# Shaping a minibinder for a phosphatase domain

The target, a phosphotyrosine protein phosphatase I domain-containing protein from Actinomycetes: MNNHTITIVFACKQNAGRSQIAAAIARQQAPAYIHIVSAGTTPAEHIHPQVMQALMQRGLSPVNLTPQLLTDEIVAQADWVITMGCGEACPVYPGKHYVDWPVADPAHASSLEVEAIIADIEGRVRDLLQRIQS

The starting 68-residue minibinder: KYTVYIHIIILNKKGKLKEWNFEINNVKNYEEILKKATLLLLYGINIVGGDDVVGVVLVIVVDDDDHQ

Backbone model:
């Protein structure tokens, strides 16, 4: 096996909540050879303010401050594609790992609900990174 | 530990103000305060569009929780 980067794409609808949270957590935990990308099938104009608040509270930084479109190019470069409520709109290519996480949408969530969503994603990211590194 | 209040006000070329207020608890030190303030400022600038920003007010209030 050649030394190369493993790329994980975290995707949701807006790239303003779930995928931003997952990507920020993953980048903080992942070794350098794991490249983290976050995108959305219908990206919002900005990350939800309550999500920004929660990331700052936890010492996390967004991977991309501006939500971006989940393009064919992004998916084609990925080894792992993690979807959270957008799987029907995600391009499918052979030879990639596709995983769907049934995570609640923080778009209209209270601060307490956002913290619960983050805790759920933290566990899933930890398990994913252990699986990749095993 | 600190509780940090970060207030961001951005004036655009059309004369409109955009405003955000963040309260962040259990911040460890001033280096983390500066990192958070910088990221939140960039967040606001990106929302307005960097070329459209004509004025910025950033207010940081720091409360030292260990002296309460």
């Amino acid at each position: 096996m050649n030394n190369h980067t493993i790329t994980i794409v975290f995707a949701c609808k807006q790239n303003a909540g779930r995928s931003q949270i997952a990507a920020a957590i993953a980048r903080q935990q992942a070794p350098a050879y794991i490249h983290i990308v976050s995108a959305g099938t219908t990206p919002a104009e900005h990350i939800h303010p309550q999500v920004m608040q929660a990331l700052m509270q936890r010492g996390l930084s967004p991977v991309n401050l501006t939500p971006q479109l989940l393009t064919d190019e992004i998916v084609a470069q990925a080894d792992w594609v993690i979807t959270m409520g957008c799987g029907e709109a995600c391009p499918v290519y052979p030879g990639k790992h596709y995983v769907d996480w049934p995570v609640a949408d923080p778009a209209h969530a209270s601060s307490l609900e956002v913290e619960a969503i983050i805790a759920d994603i933290e566990g899933r990211v930890r398990d994913l990174l252990q699986r990749i590194q095993s | 530990k600190y509780t940090v209040y970060i207030h961001i006000i951005i004036l655009n070329k059309k004369g409109k103000l955009k405003e955000w207020n963040f309260e962040i608890n259990n911040v460890k030190n001033y280096e983390e305060i500066l990192k958070k303030a910088t990221l939140l400022l960039l967040y606001g600038i990106n929302i307005v569009g960097g070329d459209d920003v004509v004025g910025v007010v950033l207010v940081i209030v720091v409360d030292d929780d260990d002296h309460q």

The target site combines helical residues (Pro49, Met52, Gln53, Met56, Gln57) with flanking loops that carry His46, Ile47, Ser61, Pro62 and Leu65. The binder meets it with its second strand and first helix.

All structures and binding outcomes here come from computation, not experiment. Mutations always refer to the binder, and each variant is built on and compared with the current lead, the best design so far.

## Where strand and helix meet the target

What follows from Asn25Lys/Lys36Tyr/Leu39Gln? Binder Asn25 hydrogen-bonds through its backbone to target Gln57, Lys36 packs against and bonds to target Met56, and Leu39 touches target Met56 and Ser61.

Result: The variant ranks worse. Lys25 only grazes target Gln57, Tyr36 bonds to the backbone of target Gly59, and Gln39 bonds to target Ser61. Reduced packing around target Met56 may contribute, but no mutation is isolated.

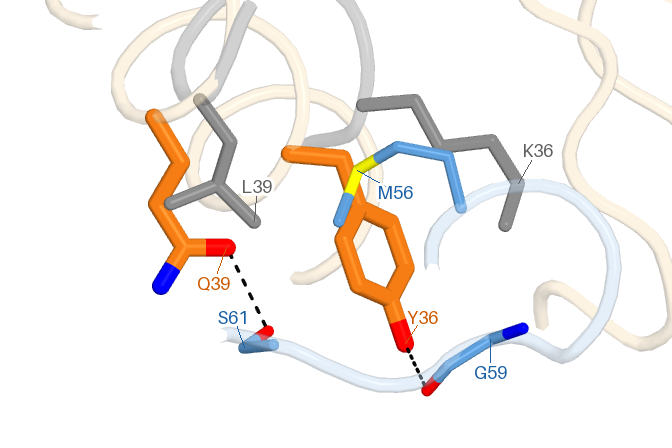
Leu39Gln and Lys36Tyr near target Met56, Gly59 and Ser61, with old side chains gray, new ones orange and target residues blue. Throughout, dashed lines are the polar contacts of just the one model drawn; the text counts only contacts that most of the models share.

How does Ile24Met/Leu40Phe fare, given that both original residues rest on target Met56, and Ile24 also on target Gln57?

Result: It ranks far worse, and the binder cannot be placed reliably. Crowding around target Met56 is plausible, though either mutation could be responsible.

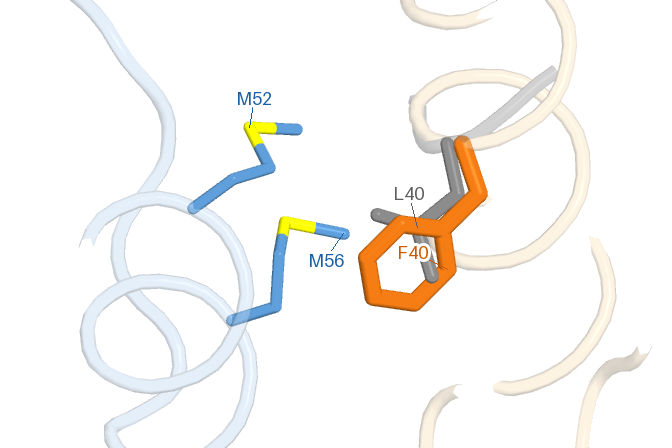
Leu40Phe beside target Met52 and Met56.

What if Ile24Tyr alone changes the side chain lying against target Met56 and Gln57?

Result: This is a far poorer predicted binder, with no dependable bound arrangement. A large aromatic ring probably does not fit where the compact isoleucine sits.

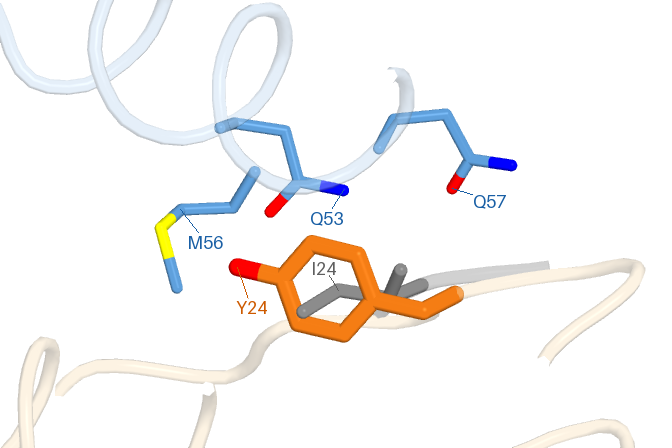
Ile24Tyr with target Gln53, Met56 and Gln57.

Where does Ile24His/Ile47Leu rank, altering that same strand contact and the binder residue touching target His46?

Result: It ranks far worse, and its placement is uncertain. The tyrosine variant casts suspicion on a ring at position 24, although Ile47Leu may contribute.

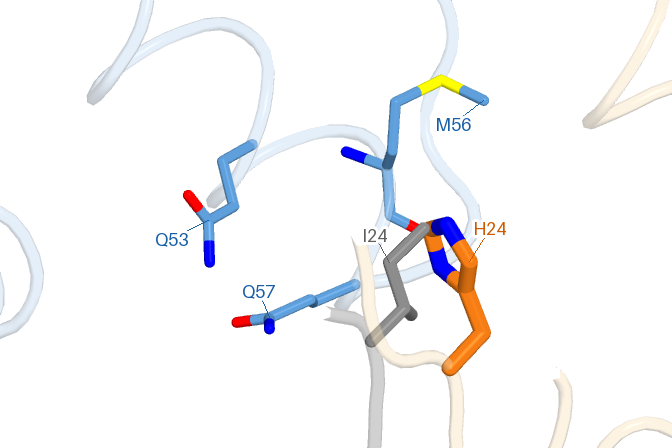
Ile24His with target Gln53, Met56 and Gln57.

## Along the second strand

Binder Asn25 bonds to target Gln57 through its backbone. What does Asn25Asp do?

Result: The ranking is about the same, so the starting design remains the current lead. Asp25 keeps the bond, as seems reasonable for a similarly shaped residue making a main-chain contact.

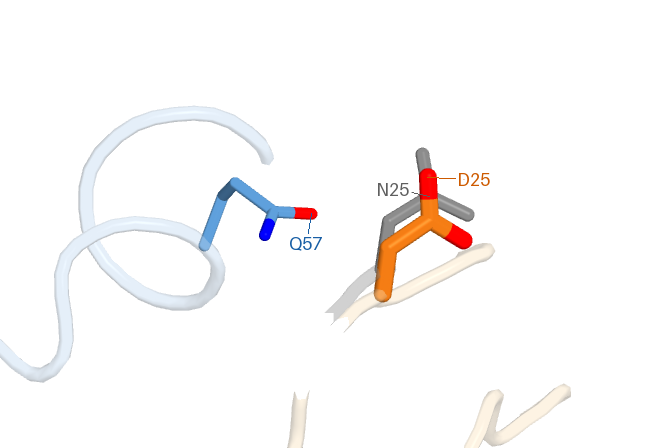
Asn25Asp beside target Gln57.

What happens when Glu23Lys reverses the charge of a residue whose backbone bonds to target Gln53?

Result: The mutation is predicted to strengthen binding and is carried forward. Lys23 makes the same bond, so contacts do not explain the gain. Longer-range electrostatics might.

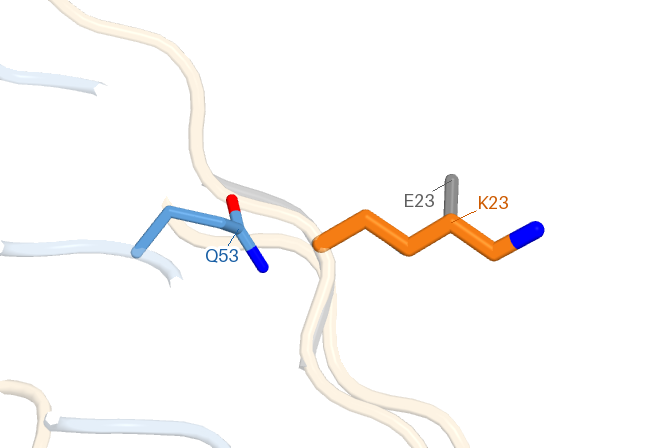
Glu23Lys beside target Gln53.

## Around target Met56

How does Leu40Phe behave alone, replacing a leucine that sits against target Met56?

Result: It ranks far worse. Phe40 touches target Met52, Gln53 and Met56, but binder Ile24 loses target Met56 and binder Tyr43 loses target Leu65. The ring appears to gain contacts by displacing its neighbours.

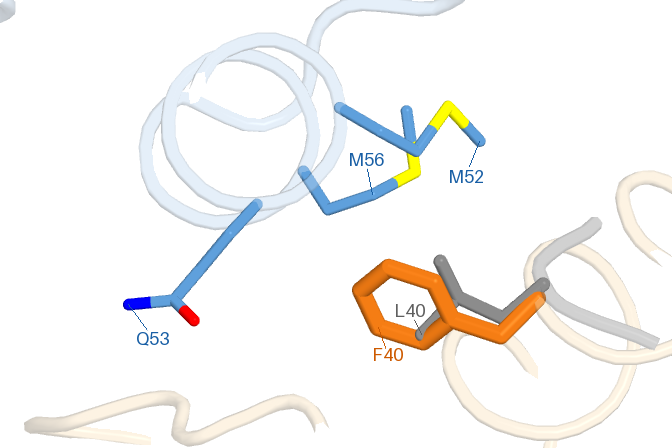
Leu40Phe among target Met52, Gln53 and Met56.

What about Asn25Ile, at the position whose backbone bonds to target Gln57?

Result: The variant is a poorer predicted binder. Ile25 merely brushes target Met56 and Gln57, binder Ile24 loses target Gln57, and binder Lys36 shifts its bonding to target Leu60 and Ser61. Unlike aspartate, this branched, nonpolar residue seems to unseat the strand.

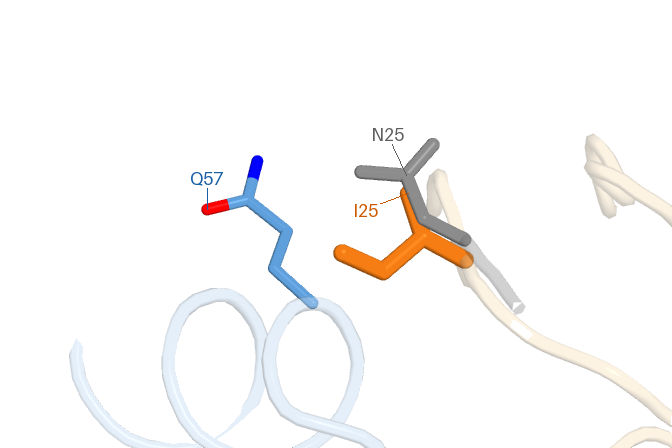
Asn25Ile near target Gln57, with the old binder overlaid on the new pose.

Binder Leu39 contacts target Met56 and Ser61, while binder Asn46 scarcely reaches target Leu65 and Thr66. How does Leu39Gln/Asn46Gln compare?

Result: It ranks far worse. The glutamines bond to target Ser61 and Thr66 respectively, but the strand loses its bonds to target Gln53 and Gln57. New polar contacts apparently cannot make up for these losses and the reduced packing on target Met56.

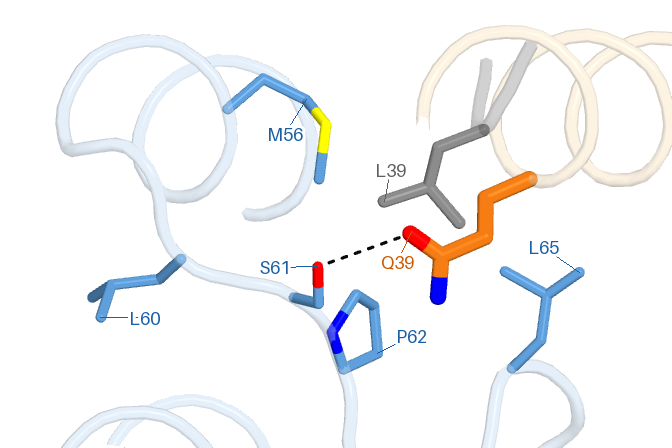
Leu39Gln with target Met56, Ser61 and Pro62.

## The binder helix and the target loops

What is the effect of Ile47Val/Gly50Lys, where binder Ile47 leans on target His46 and loop residue Gly50 has no lasting target contact?

Result: The variant ranks better and becomes the current lead. Val47 still touches target His46 and Lys50 finds no steady partner, so the contacts leave the gain unexplained.

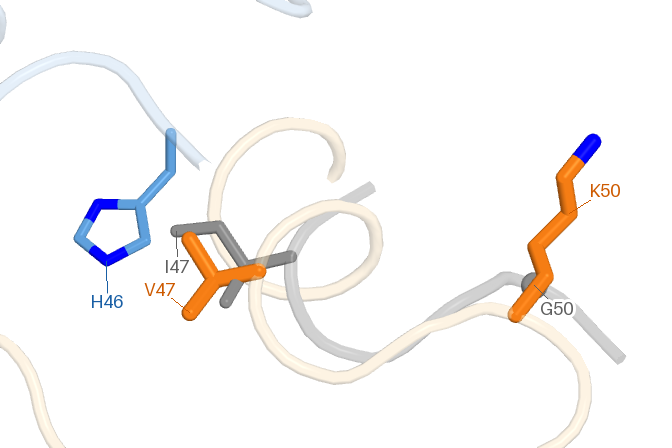
Ile47Val and Gly50Lys with target His46.

Binder Leu42 skims target Leu65, and Val47 meets target His46. What does Leu42Lys/Val47Ile bring?

Result: The pair is predicted to weaken binding. Both local contacts persist, but the strand exchanges its hydrogen bonds for a backbone pairing between binder Lys23 and target Gln57. This rearrangement may be the cost, though neither mutation can be singled out.

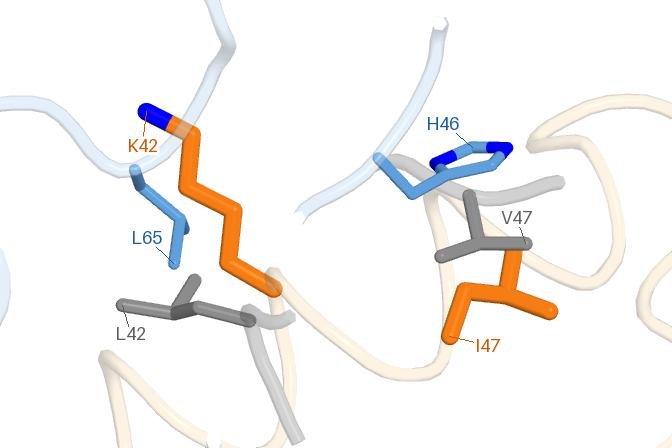
Val47Ile and Leu42Lys with target His46 and Leu65.

How does Tyr5His/Leu39Met/Gly44Ala fare? Of the original residues, only Leu39 steadily touches the target, at Met56 and Ser61.

Result: It is a better predicted binder, and all three mutations are kept. Met39 spans target Met56 and Pro62, while binder Phe22, Lys36 and Leu40 gain packing on target Pro49, Met56 and Met52 respectively. Flexible methionine may fit more closely and alanine may steady the helix, but their shares are unknown.

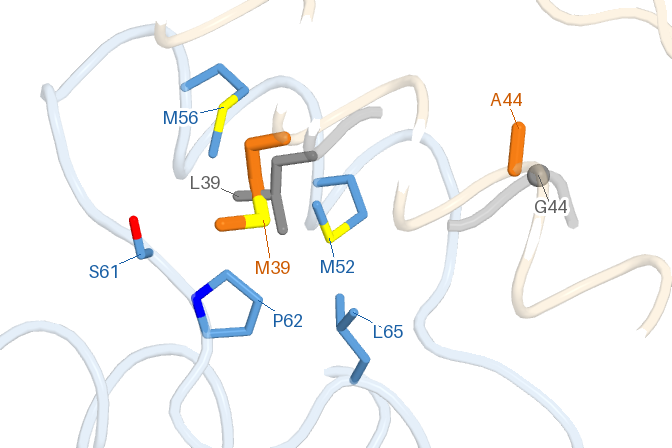
Leu39Met and Gly44Ala with target Met52, Met56 and Pro62.

What if Met39Glu replaces the side chain spanning target Met56 and Pro62?

Result: The variant ranks far worse. Glu39 bonds to target Ser61 but gives up both methionine contacts, and binder Phe22 loses target Pro49. A carboxylate, costly to strip of water, probably suits this nonpolar patch poorly.

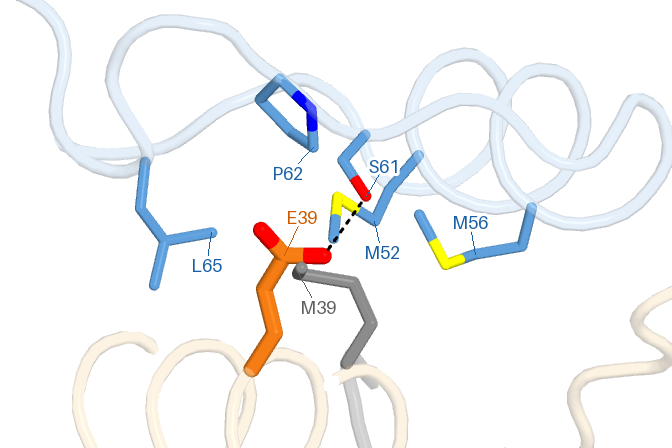
Met39Glu with target Met56, Ser61 and Pro62.

## The strand and its helical neighbours

Binder Lys23 and Asn25 bond through their backbones to target Gln53 and Gln57. Where does Lys23Glu/Asn25Asp rank?

Result: It ranks worse, although both bonds survive. Since Asn25Asp was about neutral earlier and Glu23Lys helped, the return to glutamate is the likelier cause, perhaps through charge.

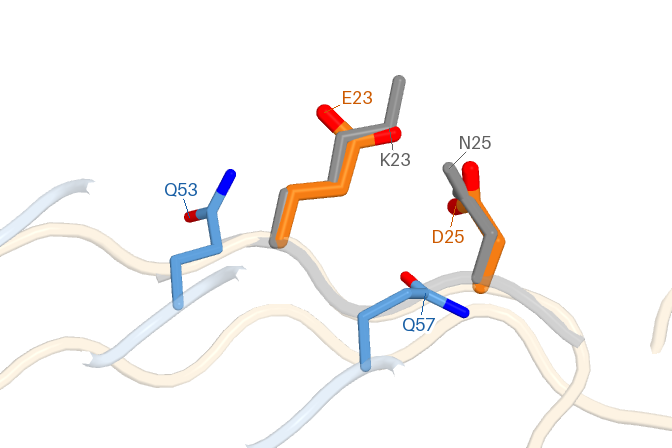
Lys23Glu and Asn25Asp beside target Gln53 and Gln57.

What follows from Ile24Val/Tyr43Gly? Binder Ile24 contacts target Met56 and Gln57, while Tyr43 bonds to the backbone of target Ile47 and lies against target Ile47, Met52 and Leu65.

Result: This is a far poorer predicted binder, lacking a trustworthy bound position. Glycine offers neither tyrosine's ring nor its hydroxyl, which plausibly removes an anchor.

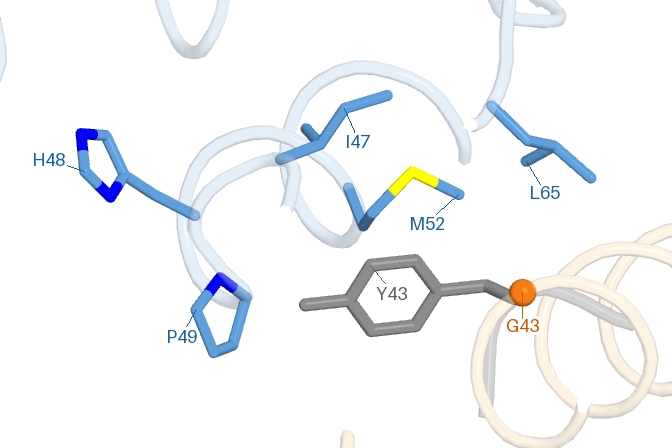
Tyr43Gly near target Ile47, Met52 and Leu65, with the variant overlaid on the earlier pose.

And Ile24Val alone, which trims one carbon from the residue touching target Met56 and Gln57?

Result: It ranks worse. Val24 retains only target Met56, and the strand's hydrogen bonds rearrange, suggesting that isoleucine's reach matters. The steeper fall of the preceding variant points to an added cost from Tyr43Gly.

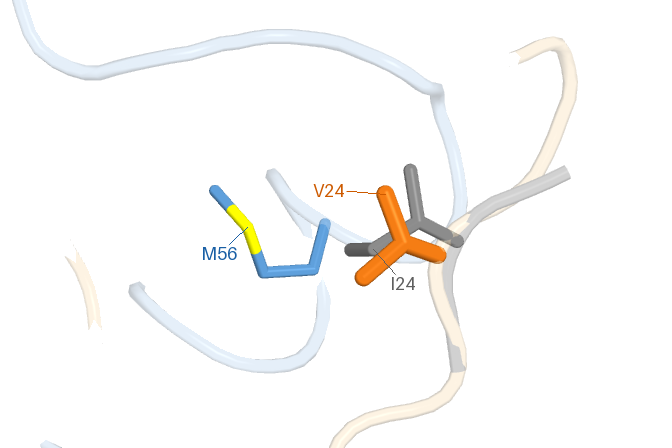
Ile24Val near target Met56, with the old binder overlaid on the new pose.

How does Asn25Lys/Tyr30Lys/Met39Leu compare? Binder Asn25 bonds to target Gln57, Tyr30 has no steady target contact, and Met39 touches target Met56 and Pro62.

Result: The combination is predicted to weaken binding. Lys25 keeps the backbone bond, Leu39 trades target Pro62 for Ser61, and binder Phe22 loses target Pro49. This fits a preference for methionine at position 39 without isolating it.

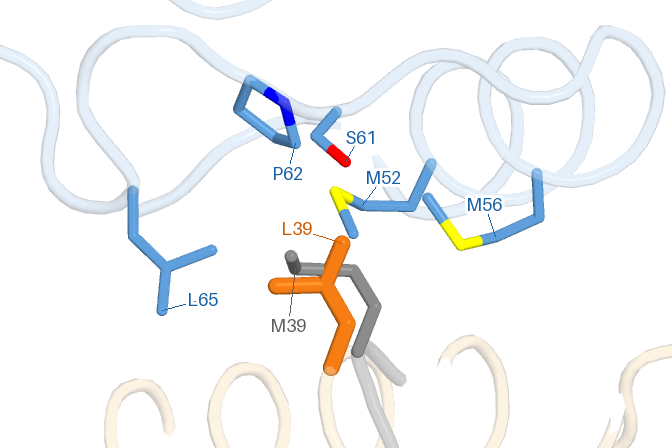
Met39Leu with target Met56, Ser61 and Pro62.

## The whole interface

The best design carries Tyr5His/Glu23Lys/Leu39Met/Gly44Ala/Ile47Val/Gly50Lys. It ranks far better than the start, and its interface is predicted with confidence.

Its sequence: KYTVHIHIIILNKKGKLKEWNFKINNVKNYEEILKKATMLLLYAINVVGKDDVVGVVLVIVVDDDDHQ

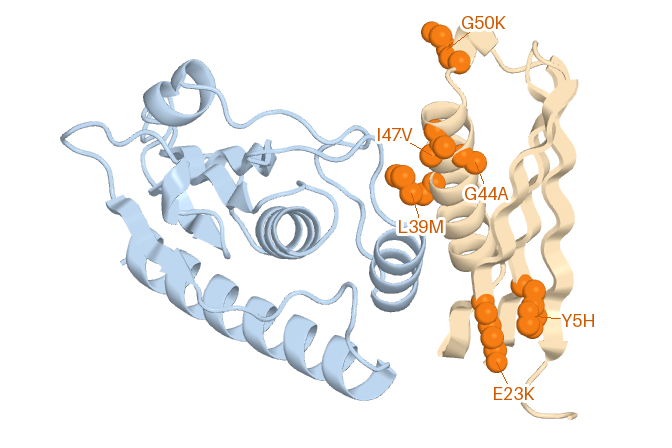
The final complex, with the target pale blue, the binder pale orange and side chains that differ from the start as orange spheres.

The predictions favor a close-fitting, largely nonpolar enclosure of target Met56, formed by binder Ile24, Met39 and Leu40, with Lys36 adding packing and a bond to the target backbone. Position 24 does best with isoleucine, position 40 with leucine, and position 39 with a nonpolar side chain, probably methionine. Beside them, binder Phe22 covers target Pro49 and Gln53, Tyr43 supplies aromatic packing and a hydrogen bond, Asn46 bonds to target Thr66, and Val47 meets target His46.

Along the strand, the predictions favor backbone bonds to target Gln53 and Gln57, with lysine at binder position 23 and asparagine or aspartate at 25. They argue against rings at 24 or 40, valine at 24, isoleucine at 25, removing Tyr43, and trading nonpolar packing at 39 for a hydrogen bond to target Ser61.